Engineer: The target is a ParB N-terminal domain-containing protein from Actinomycetes, possibly a single domain of it. What is the site like?

Analyst: It spans helices, strands and loops, with aromatic, aliphatic and charged side chains. Every structure and binding change here is computed from a prediction of the complex, not measured.

Engineer: The target sequence is: MSQREFFQFLAYRWDVTKAQQIAATLPVHRFDPQPWFGWLNAVALNEEHISTVDLDRPIIAVRLREAEGNAMIIDGWHRIARAQREGVTALPIVVLSEDQEYQVRIFGGDKPGKHGS

The starting binder, an antibody Fv, is: VH: QVQLVQSGGEVKKPGASVKVSCKASGYVLKNSLISWVRQAPGQGLEWMGWIHVGFRVTKYAQKVQGRVSMTIDTHTSTANMELRSLRSDDTAVYYCAKTRPPDILDYDYDDGYVWGQGTTVTVSS VL: DVVMTQSPLSLPVTLGQPASISCRSSQSLVRSSGNSMLSWFQQRPGQSPRRLIYKASNRASGVPDRFSGSGSGTDFTLKISRVEAEDVGVYYCMQDFQHPYTFGGGTKVEIK

Modelled complex:
Amino acid sequence: MSQREFFQFLAYRWDVTKAQQIAATLPVHRFDPQPWFGWLNAVALNEEHISTVDLDRPIIAVRLREAEGNAMIIDGWHRIARAQREGVTALPIVVLSEDQEYQVRIFGGDKPGKHGS
Amino acid sequence: QVQLVQSGGEVKKPGASVKVSCKASGYVLKNSLISWVRQAPGQGLEWMGWIHVGFRVTKYAQKVQGRVSMTIDTHTSTANMELRSLRSDDTAVYYCAKTRPPDILDYDYDDGYVWGQGTTVTVSS
Amino acid sequence: DVVMTQSPLSLPVTLGQPASISCRSSQSLVRSSGNSMLSWFQQRPGQSPRRLIYKASNRASGVPDRFSGSGSGTDFTLKISRVEAEDVGVYYCMQDFQHPYTFGGGTKVEIK
Repeated sequence: MSQREFFQFLAYRWDVTKAQQIAATLPVHRFDPQPWFGWLNAVALNEEHISTVDLDRPIIAVRLREAEGNAMIIDGWHRIARAQREGVTALPIVVLSEDQEYQVRIFGGDKPGKHGS
Repeated sequence: QVQLVQSGGEVKKPGASVKVSCKASGYVLKNSLISWVRQAPGQGLEWMGWIHVGFRVTKYAQKVQGRVSMTIDTHTSTANMELRSLRSDDTAVYYCAKTRPPDILDYDYDDGYVWGQGTTVTVSS
Repeated sequence: DVVMTQSPLSLPVTLGQPASISCRSSQSLVRSSGNSMLSWFQQRPGQSPRRLIYKASNRASGVPDRFSGSGSGTDFTLKISRVEAEDVGVYYCMQDFQHPYTFGGGTKVEIK
């Protein structure tokens, strides 16, 4: 039994389960989480979860066409929070292209939700 | 080639608020940061915070946390910084500056650190 | 907070001669990429700041090649190979390694 995971930020929502499936076929890169620690107060975190996450599981970021290829992290915020606490300076990451992001985007930007939701 | 034009100087009393605007006279990439930096008379530069143009995520310096708000108005291409509960030691020239955030894979972007002309805020009784 | 210490505070120079400004951080500014997150700014009298150098050694667009940055980790240097009259002003280093971003106290360059 699997649950479908989602990430929502501002007016965007992404299908994380589908993003993970795509990410499994993509190269893994090295990611410095330090510039992203300032974003931790803008995302919802479960404090108890932070100490239990697997830092070897790649972060998933997506490149947004509305941000001219700038990226949004849609999976791995708890790993970034743990990295901040533990002084970890490198994490594995996978980056989805703008086209791949749009495939996993549920709504946001020029992609409407289901019936006007 | 973007230019940043700031609002005019202001004189305020302690306890008041000030809103400094920073208007872009050209295209500003949505992946840009607008940073705010102030300089008290005869002193050095002090970073106050930034706002991401596209996502509106903010980060404030601890010294001004709770008293500052940074916003973006996309219709007018204007960044605003509001500082509340003014004190005499808030007297300074306030600058806005545009730059790009670091890429997620540490890719170099254009150095585009463009400064506005500055706005003098004087807080006196 | 990361403390940035500049020296000297005042630097009188002769036109056409080199100048060197030092900046030291209270902790390493090196990211896992190997980049040192250190910038140099110039503020001419009555003007807003202008970035000269980013990532310790990269010259910003439109900056003359007489300006160069060097150093890594905690110790950084800005050099002007041949000082010109237009180089008068205050020079600041800044770290953008971690919040709050912090500036050095400044070095005033003036023609003697």

Numbering runs sequentially along each chain. How does light-chain Arg31→Pro affect the favourability of binding?

Analyst: It is predicted to go down. Proline removes a positive charge from CDR-L1 and restricts its backbone, but neither design has a reliable docking arrangement, so contacts can't explain the drop. The start remains the current lead.

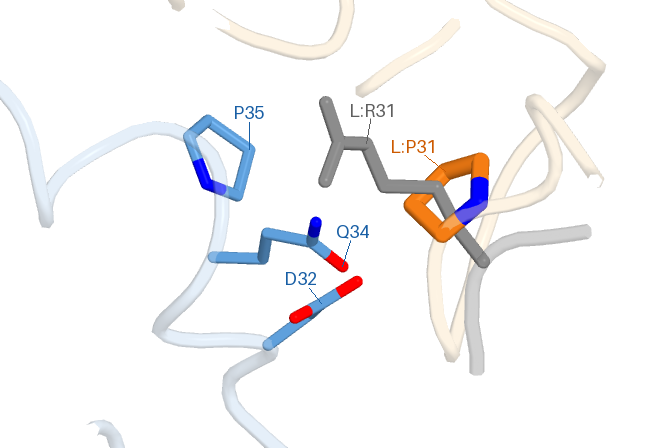
Light-chain Arg31→Pro, with the old side chain gray, the new one orange, and target Asp32, Gln34 and Pro35 blue. Dashes in these pictures mark polar contacts in a single prediction; only those that persist from model to model count as bonds in the text.

Engineer: Is heavy-chain Ile104→Glu bad news for binding?

Analyst: Yes, predicted binding suffers. A hydrophobic CDR-H3 side chain becomes an acid, which would be costly to bury. That is only a possible reason, since the antibody's placement remains uncertain.

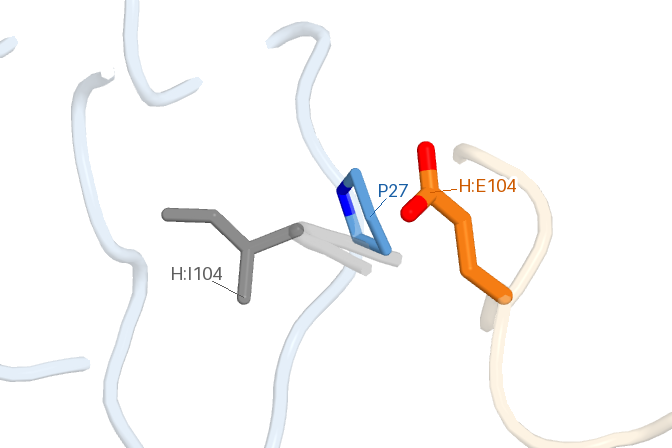
Heavy-chain Ile104→Glu with target Pro27, the old binder overlaid on the new pose.

Engineer: Would a heavy-chain Pro101→Gln variant lose its grip?

Analyst: No, its modelled grip tightens greatly, making it the current lead. The complex now has a credible arrangement, in which this CDR-H3 glutamine hydrogen-bonds to the target's Pro35 backbone and to Trp39, while resting against that tryptophan. Its amide can donate and accept hydrogen bonds, unlike proline's ring, and probably anchors the loop.

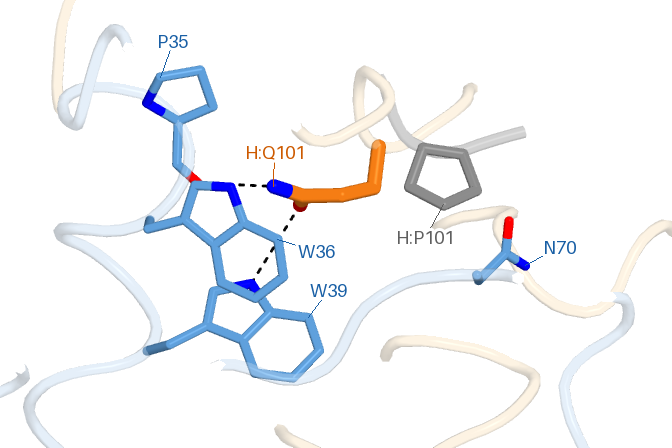
Heavy-chain Pro101→Gln with target Pro35, Trp36 and Trp39.

Engineer: Would you expect heavy-chain Leu29→Trp + heavy-chain Phe55→Leu + light-chain Ser32→Asn to help engagement?

Analyst: No, I'd expect them to hinder it severely. In the current lead, heavy-chain Phe55 in CDR-H2 nestles against target Trp39, Leu64, Ala67 and Met72. Light-chain Ser32 bonds to the target's Thr89 backbone, while heavy-chain Leu29 has no stable partner. The variant can't be placed reliably. Losing the aromatic ring may matter, but no replacement can be blamed alone.

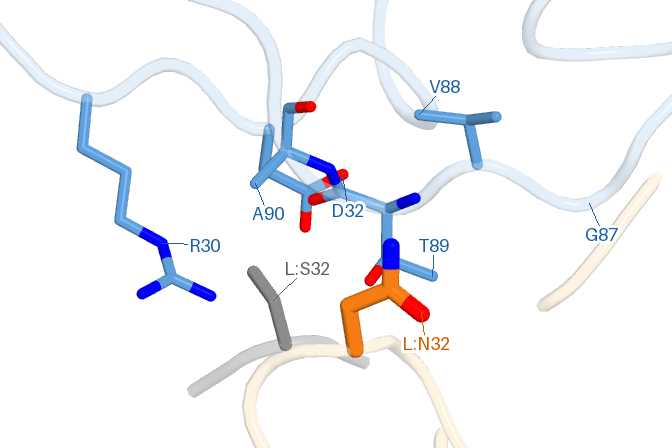
Light-chain Ser32→Asn overlaid on the earlier pose, with target Arg30, Asp32 and Thr89.

Engineer: What happens to binding with heavy-chain Ile104→Trp + light-chain Ser32→His + light-chain Gln98→His?

Analyst: It falls sharply in the prediction, and the docking becomes uncertain. Heavy-chain Ile104 normally occupies a hydrophobic pocket lined by target Phe31, Trp36, Ala61, Ala71, Ile73 and Ile93, where tryptophan may be too bulky. However, the histidines also replace the serine bonded to target Thr89 and a CDR-L3 glutamine that grazes target Gln34.

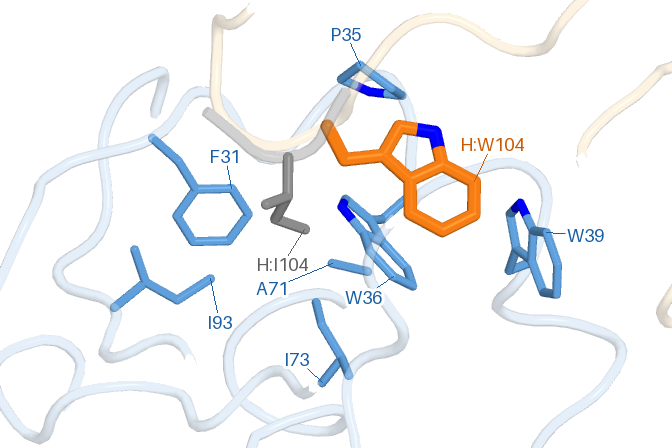
Heavy-chain Ile104→Trp with target Phe31, Trp36, Ile73 and Ile93.

Engineer: Does heavy-chain Leu29→Ser spell trouble?

Analyst: No, predicted binding rises greatly, and this becomes the current lead. Where leucine has no lasting contact, the small CDR-H1 hydroxyl hydrogen-bonds to target Glu68. The backbones of heavy-chain Lys30 and Thr58 also gain bonds to target Glu68 and Asn41, respectively, though light-chain His99 eases off target Gly38. Serine plausibly lets the loop settle beside the acid.

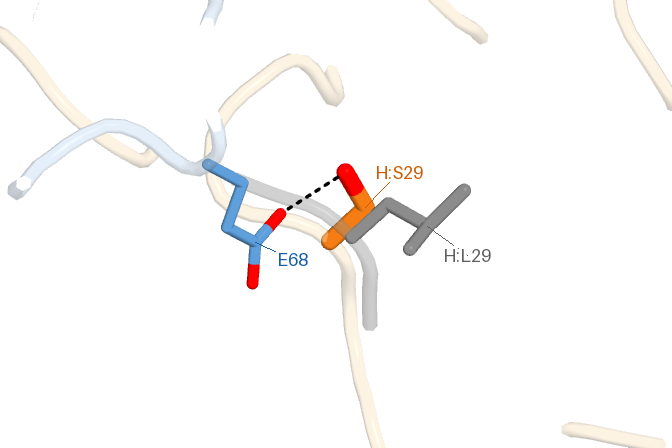
Heavy-chain Leu29→Ser with target Glu68.

Engineer: Would heavy-chain His52→Phe + heavy-chain Phe55→Thr + light-chain His99→Tyr loosen the grip?

Analyst: Yes, it is predicted to loosen. Heavy-chain residue 52 still meets target Trp39, and the light-chain tyrosine adds a bond to the target's Pro35 backbone. But the short threonine misses target Leu64 and Met72, and heavy-chain Lys30 loses its bonds to target Glu66 and Glu68. Those losses may outweigh the gains.

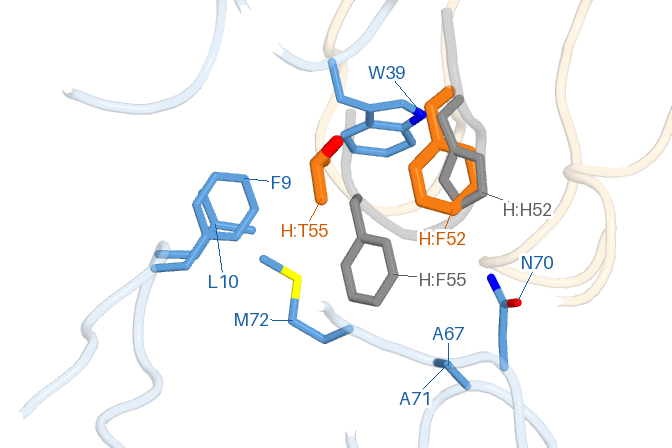
Heavy-chain Phe55→Thr + His52→Phe with target Phe9, Leu10, Trp39 and Met72.

Engineer: Should heavy-chain Lys59→Leu help the binder engage?

Analyst: No, it is expected to hinder engagement. Either side chain at this CDR-H2 position lies against target Gly38. Elsewhere, heavy-chain Asn31 gains a bond to target Asn70, while heavy-chain Phe55 leaves target Met72. That exchange doesn't clearly explain the decline.

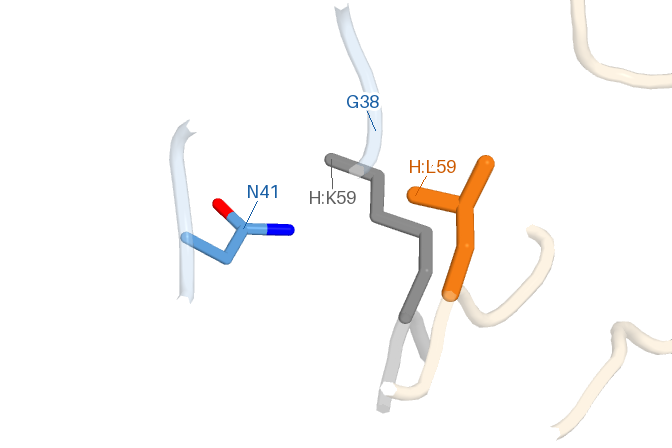
Heavy-chain Lys59→Leu with target Gly38 and Asn41.

Engineer: How does binding respond to heavy-chain Val57→Phe + Gln101→Met + Tyr107→Pro?

Analyst: Its computed favourability drops steeply. Phenylalanine keeps valine's target partners, Phe9, Trp39 and Ala42. Methionine touches target Trp36 and Trp39 but lacks glutamine's hydrogen bonds, and proline gives up tyrosine's bonds to the target backbone from Arg30 to Asp32. Heavy-chain Lys30 also releases target Glu66 and Glu68. Added nonpolar contact apparently can't cover the combined losses.

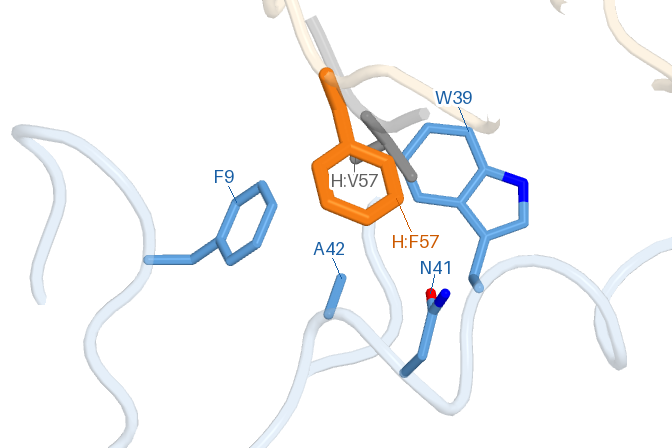
Heavy-chain Val57→Phe with target Phe9, Trp39 and Ala42.

Engineer: Is heavy-chain Gln101→Glu bad news?

Analyst: Yes, predicted binding suffers badly. Glutamate only brushes target Trp39, and the bonds to that residue and the target's Pro35 backbone disappear. Contacts with target Gly38, Asn41 and Glu68 are lost too. Although similar in shape, a carboxylate can't donate to a backbone carbonyl and resists burial, suggesting that the neutral amide is what counts.

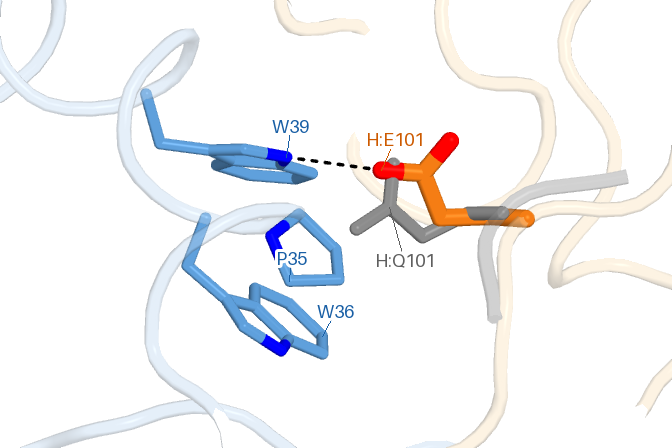
Heavy-chain Gln101→Glu with target Pro35, Trp36 and Trp39.

Engineer: Would heavy-chain Gly54→Tyr weaken the hold?

Analyst: No, the modelled hold tightens, and this is now the current lead. Glycine makes no consistent contact, whereas tyrosine reaches from CDR-H2 to lie against target Glu66 and Ala67 and hydrogen-bond to target Tyr12. Heavy-chain Lys30 and Asn31 also pick up target Ala67 and Asn70, respectively. The ring seems to fill unused space while positioning its hydroxyl.

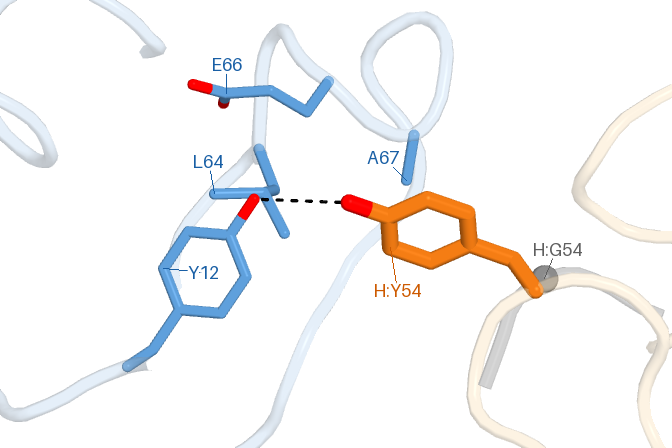
Heavy-chain Gly54→Tyr with target Tyr12, Glu66 and Ala67.

Engineer: Would you expect heavy-chain Leu33→Lys + Arg56→Gly + Gly112→Glu to help?

Analyst: No, predicted engagement seems unaffected, so they aren't kept. These positions, one in each heavy-chain CDR, have no persistent target contact before or after. The bond from heavy-chain Asn31 to target Asn70 disappears at little apparent cost.

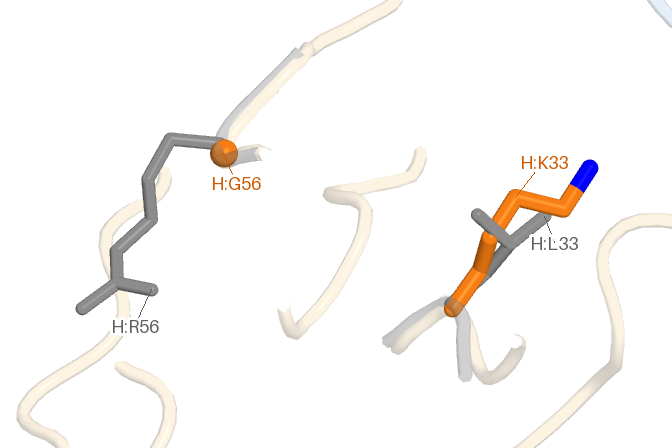
Heavy-chain Leu33→Lys + Arg56→Gly, with no target residue close enough to draw.

Engineer: How does light-chain Ser33→Asn affect binding?

Analyst: It is essentially unchanged in the prediction, and the current lead stays. This CDR-L1 serine has no regular partner, and the longer asparagine merely skims target Arg30, probably too lightly to matter.

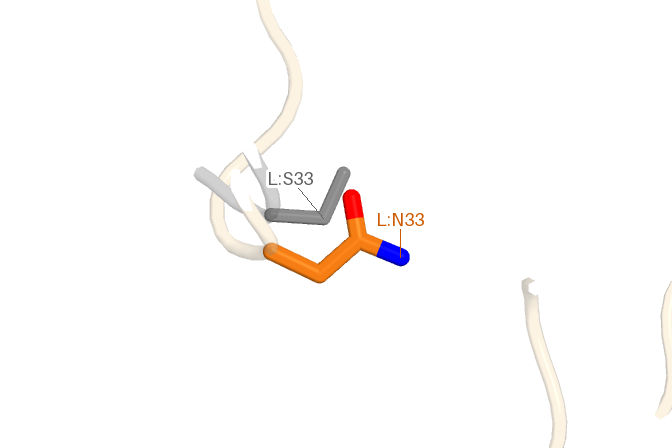
Light-chain Ser33→Asn, with no target residue near enough to show.

Engineer: Is heavy-chain Ile104→Leu bad for binding?

Analyst: No, the prediction is neutral, and isoleucine stays. Both isomers contact target Phe31, Trp36, Ala71 and Ile93, so the pocket appears to tolerate either branching pattern. Light-chain Arg31 gains contact with target Asp32, while heavy-chain Phe55 loses target Ala67.

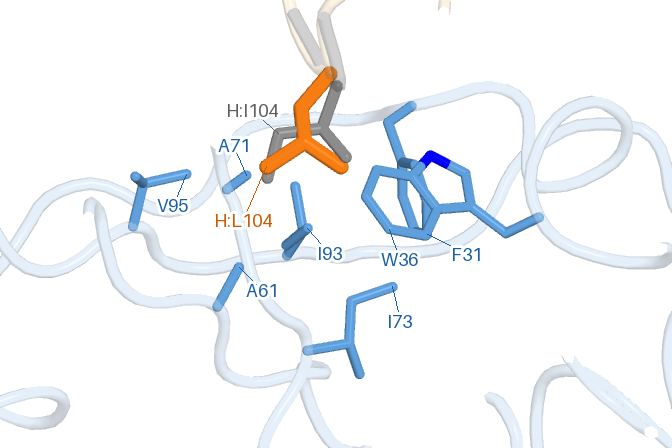
Heavy-chain Ile104→Leu with target Phe31, Trp36, Ala71 and Ile93.

Engineer: Would a heavy-chain Leu33→Lys + Arg100→Lys + Tyr107→Asp variant lose grip?

Analyst: No, its predicted grip tightens, and it becomes the current lead. None of the new side chains holds the target steadily, and the CDR-H3 tyrosine's bonds to the target backbone from Arg30 to Asp32 vanish. Meanwhile, light-chain Ser32 switches from target Thr89 to target Asp32, bonding through both backbone and side chain. That rearrangement may explain the gain, but no single replacement can be credited.

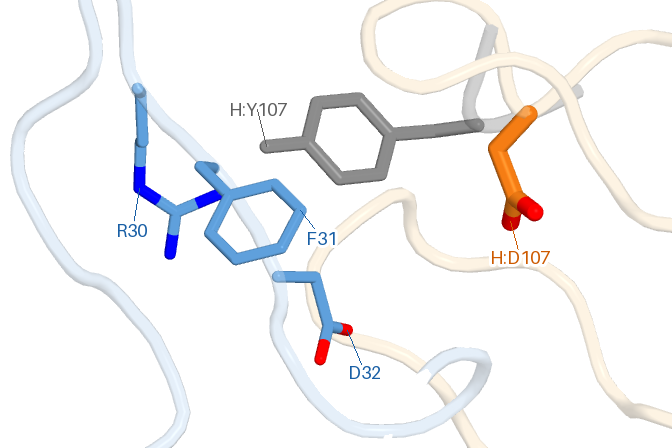
Heavy-chain Tyr107→Asp with target Arg30, Phe31 and Asp32.

Engineer: Which design comes out best overall?

Analyst: The one carrying heavy-chain Leu29→Ser + Leu33→Lys + Gly54→Tyr + Arg100→Lys + Pro101→Gln + Tyr107→Asp, with the light chain unchanged. It is predicted to bind far better than the start, with a confidently modelled interface. Its sequence is: VH: QVQLVQSGGEVKKPGASVKVSCKASGYVSKNSKISWVRQAPGQGLEWMGWIHVYFRVTKYAQKVQGRVSMTIDTHTSTANMELRSLRSDDTAVYYCAKTKQPDILDDDYDDGYVWGQGTTVTVSS VL: DVVMTQSPLSLPVTLGQPASISCRSSQSLVRSSGNSMLSWFQQRPGQSPRRLIYKASNRASGVPDRFSGSGSGTDFTLKISRVEAEDVGVYYCMQDFQHPYTFGGGTKVEIK

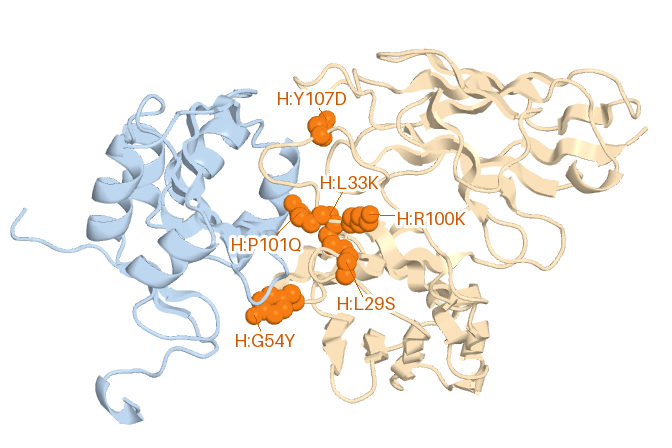
The final complex, with the target pale blue, the binder pale orange and side chains that differ from the start as orange spheres.

Engineer: So what does this target want from a binder?

Analyst: The predictions favour hydrophobic packing secured by hydrogen bonds. On the heavy chain, that means glutamine at 101 beside target Pro35 and Trp39, and isoleucine or leucine at 104 in the pocket by target Phe31 and Trp36. Heavy-chain Phe55 and Val57 cover the patch around target Phe9 and Trp39, while heavy-chain Tyr54 reaches target Tyr12.

Around that core, they favour polar partners. A small serine suits heavy-chain position 29, although in the final complex it is heavy-chain Tyr27 and Lys30 that hold target Glu68. Heavy-chain Asp103 forms a salt bridge with target Arg63, and light-chain Ser32 bonds to target Arg30 and Asp32.

They argue against glutamate at heavy-chain 101 or 104, proline at heavy-chain 101 or light-chain 31, and leucine at heavy-chain 59. Shrinking heavy-chain Phe55, enlarging heavy-chain Ile104 or replacing light-chain Ser32 also looks risky, though that evidence comes only from combined replacements.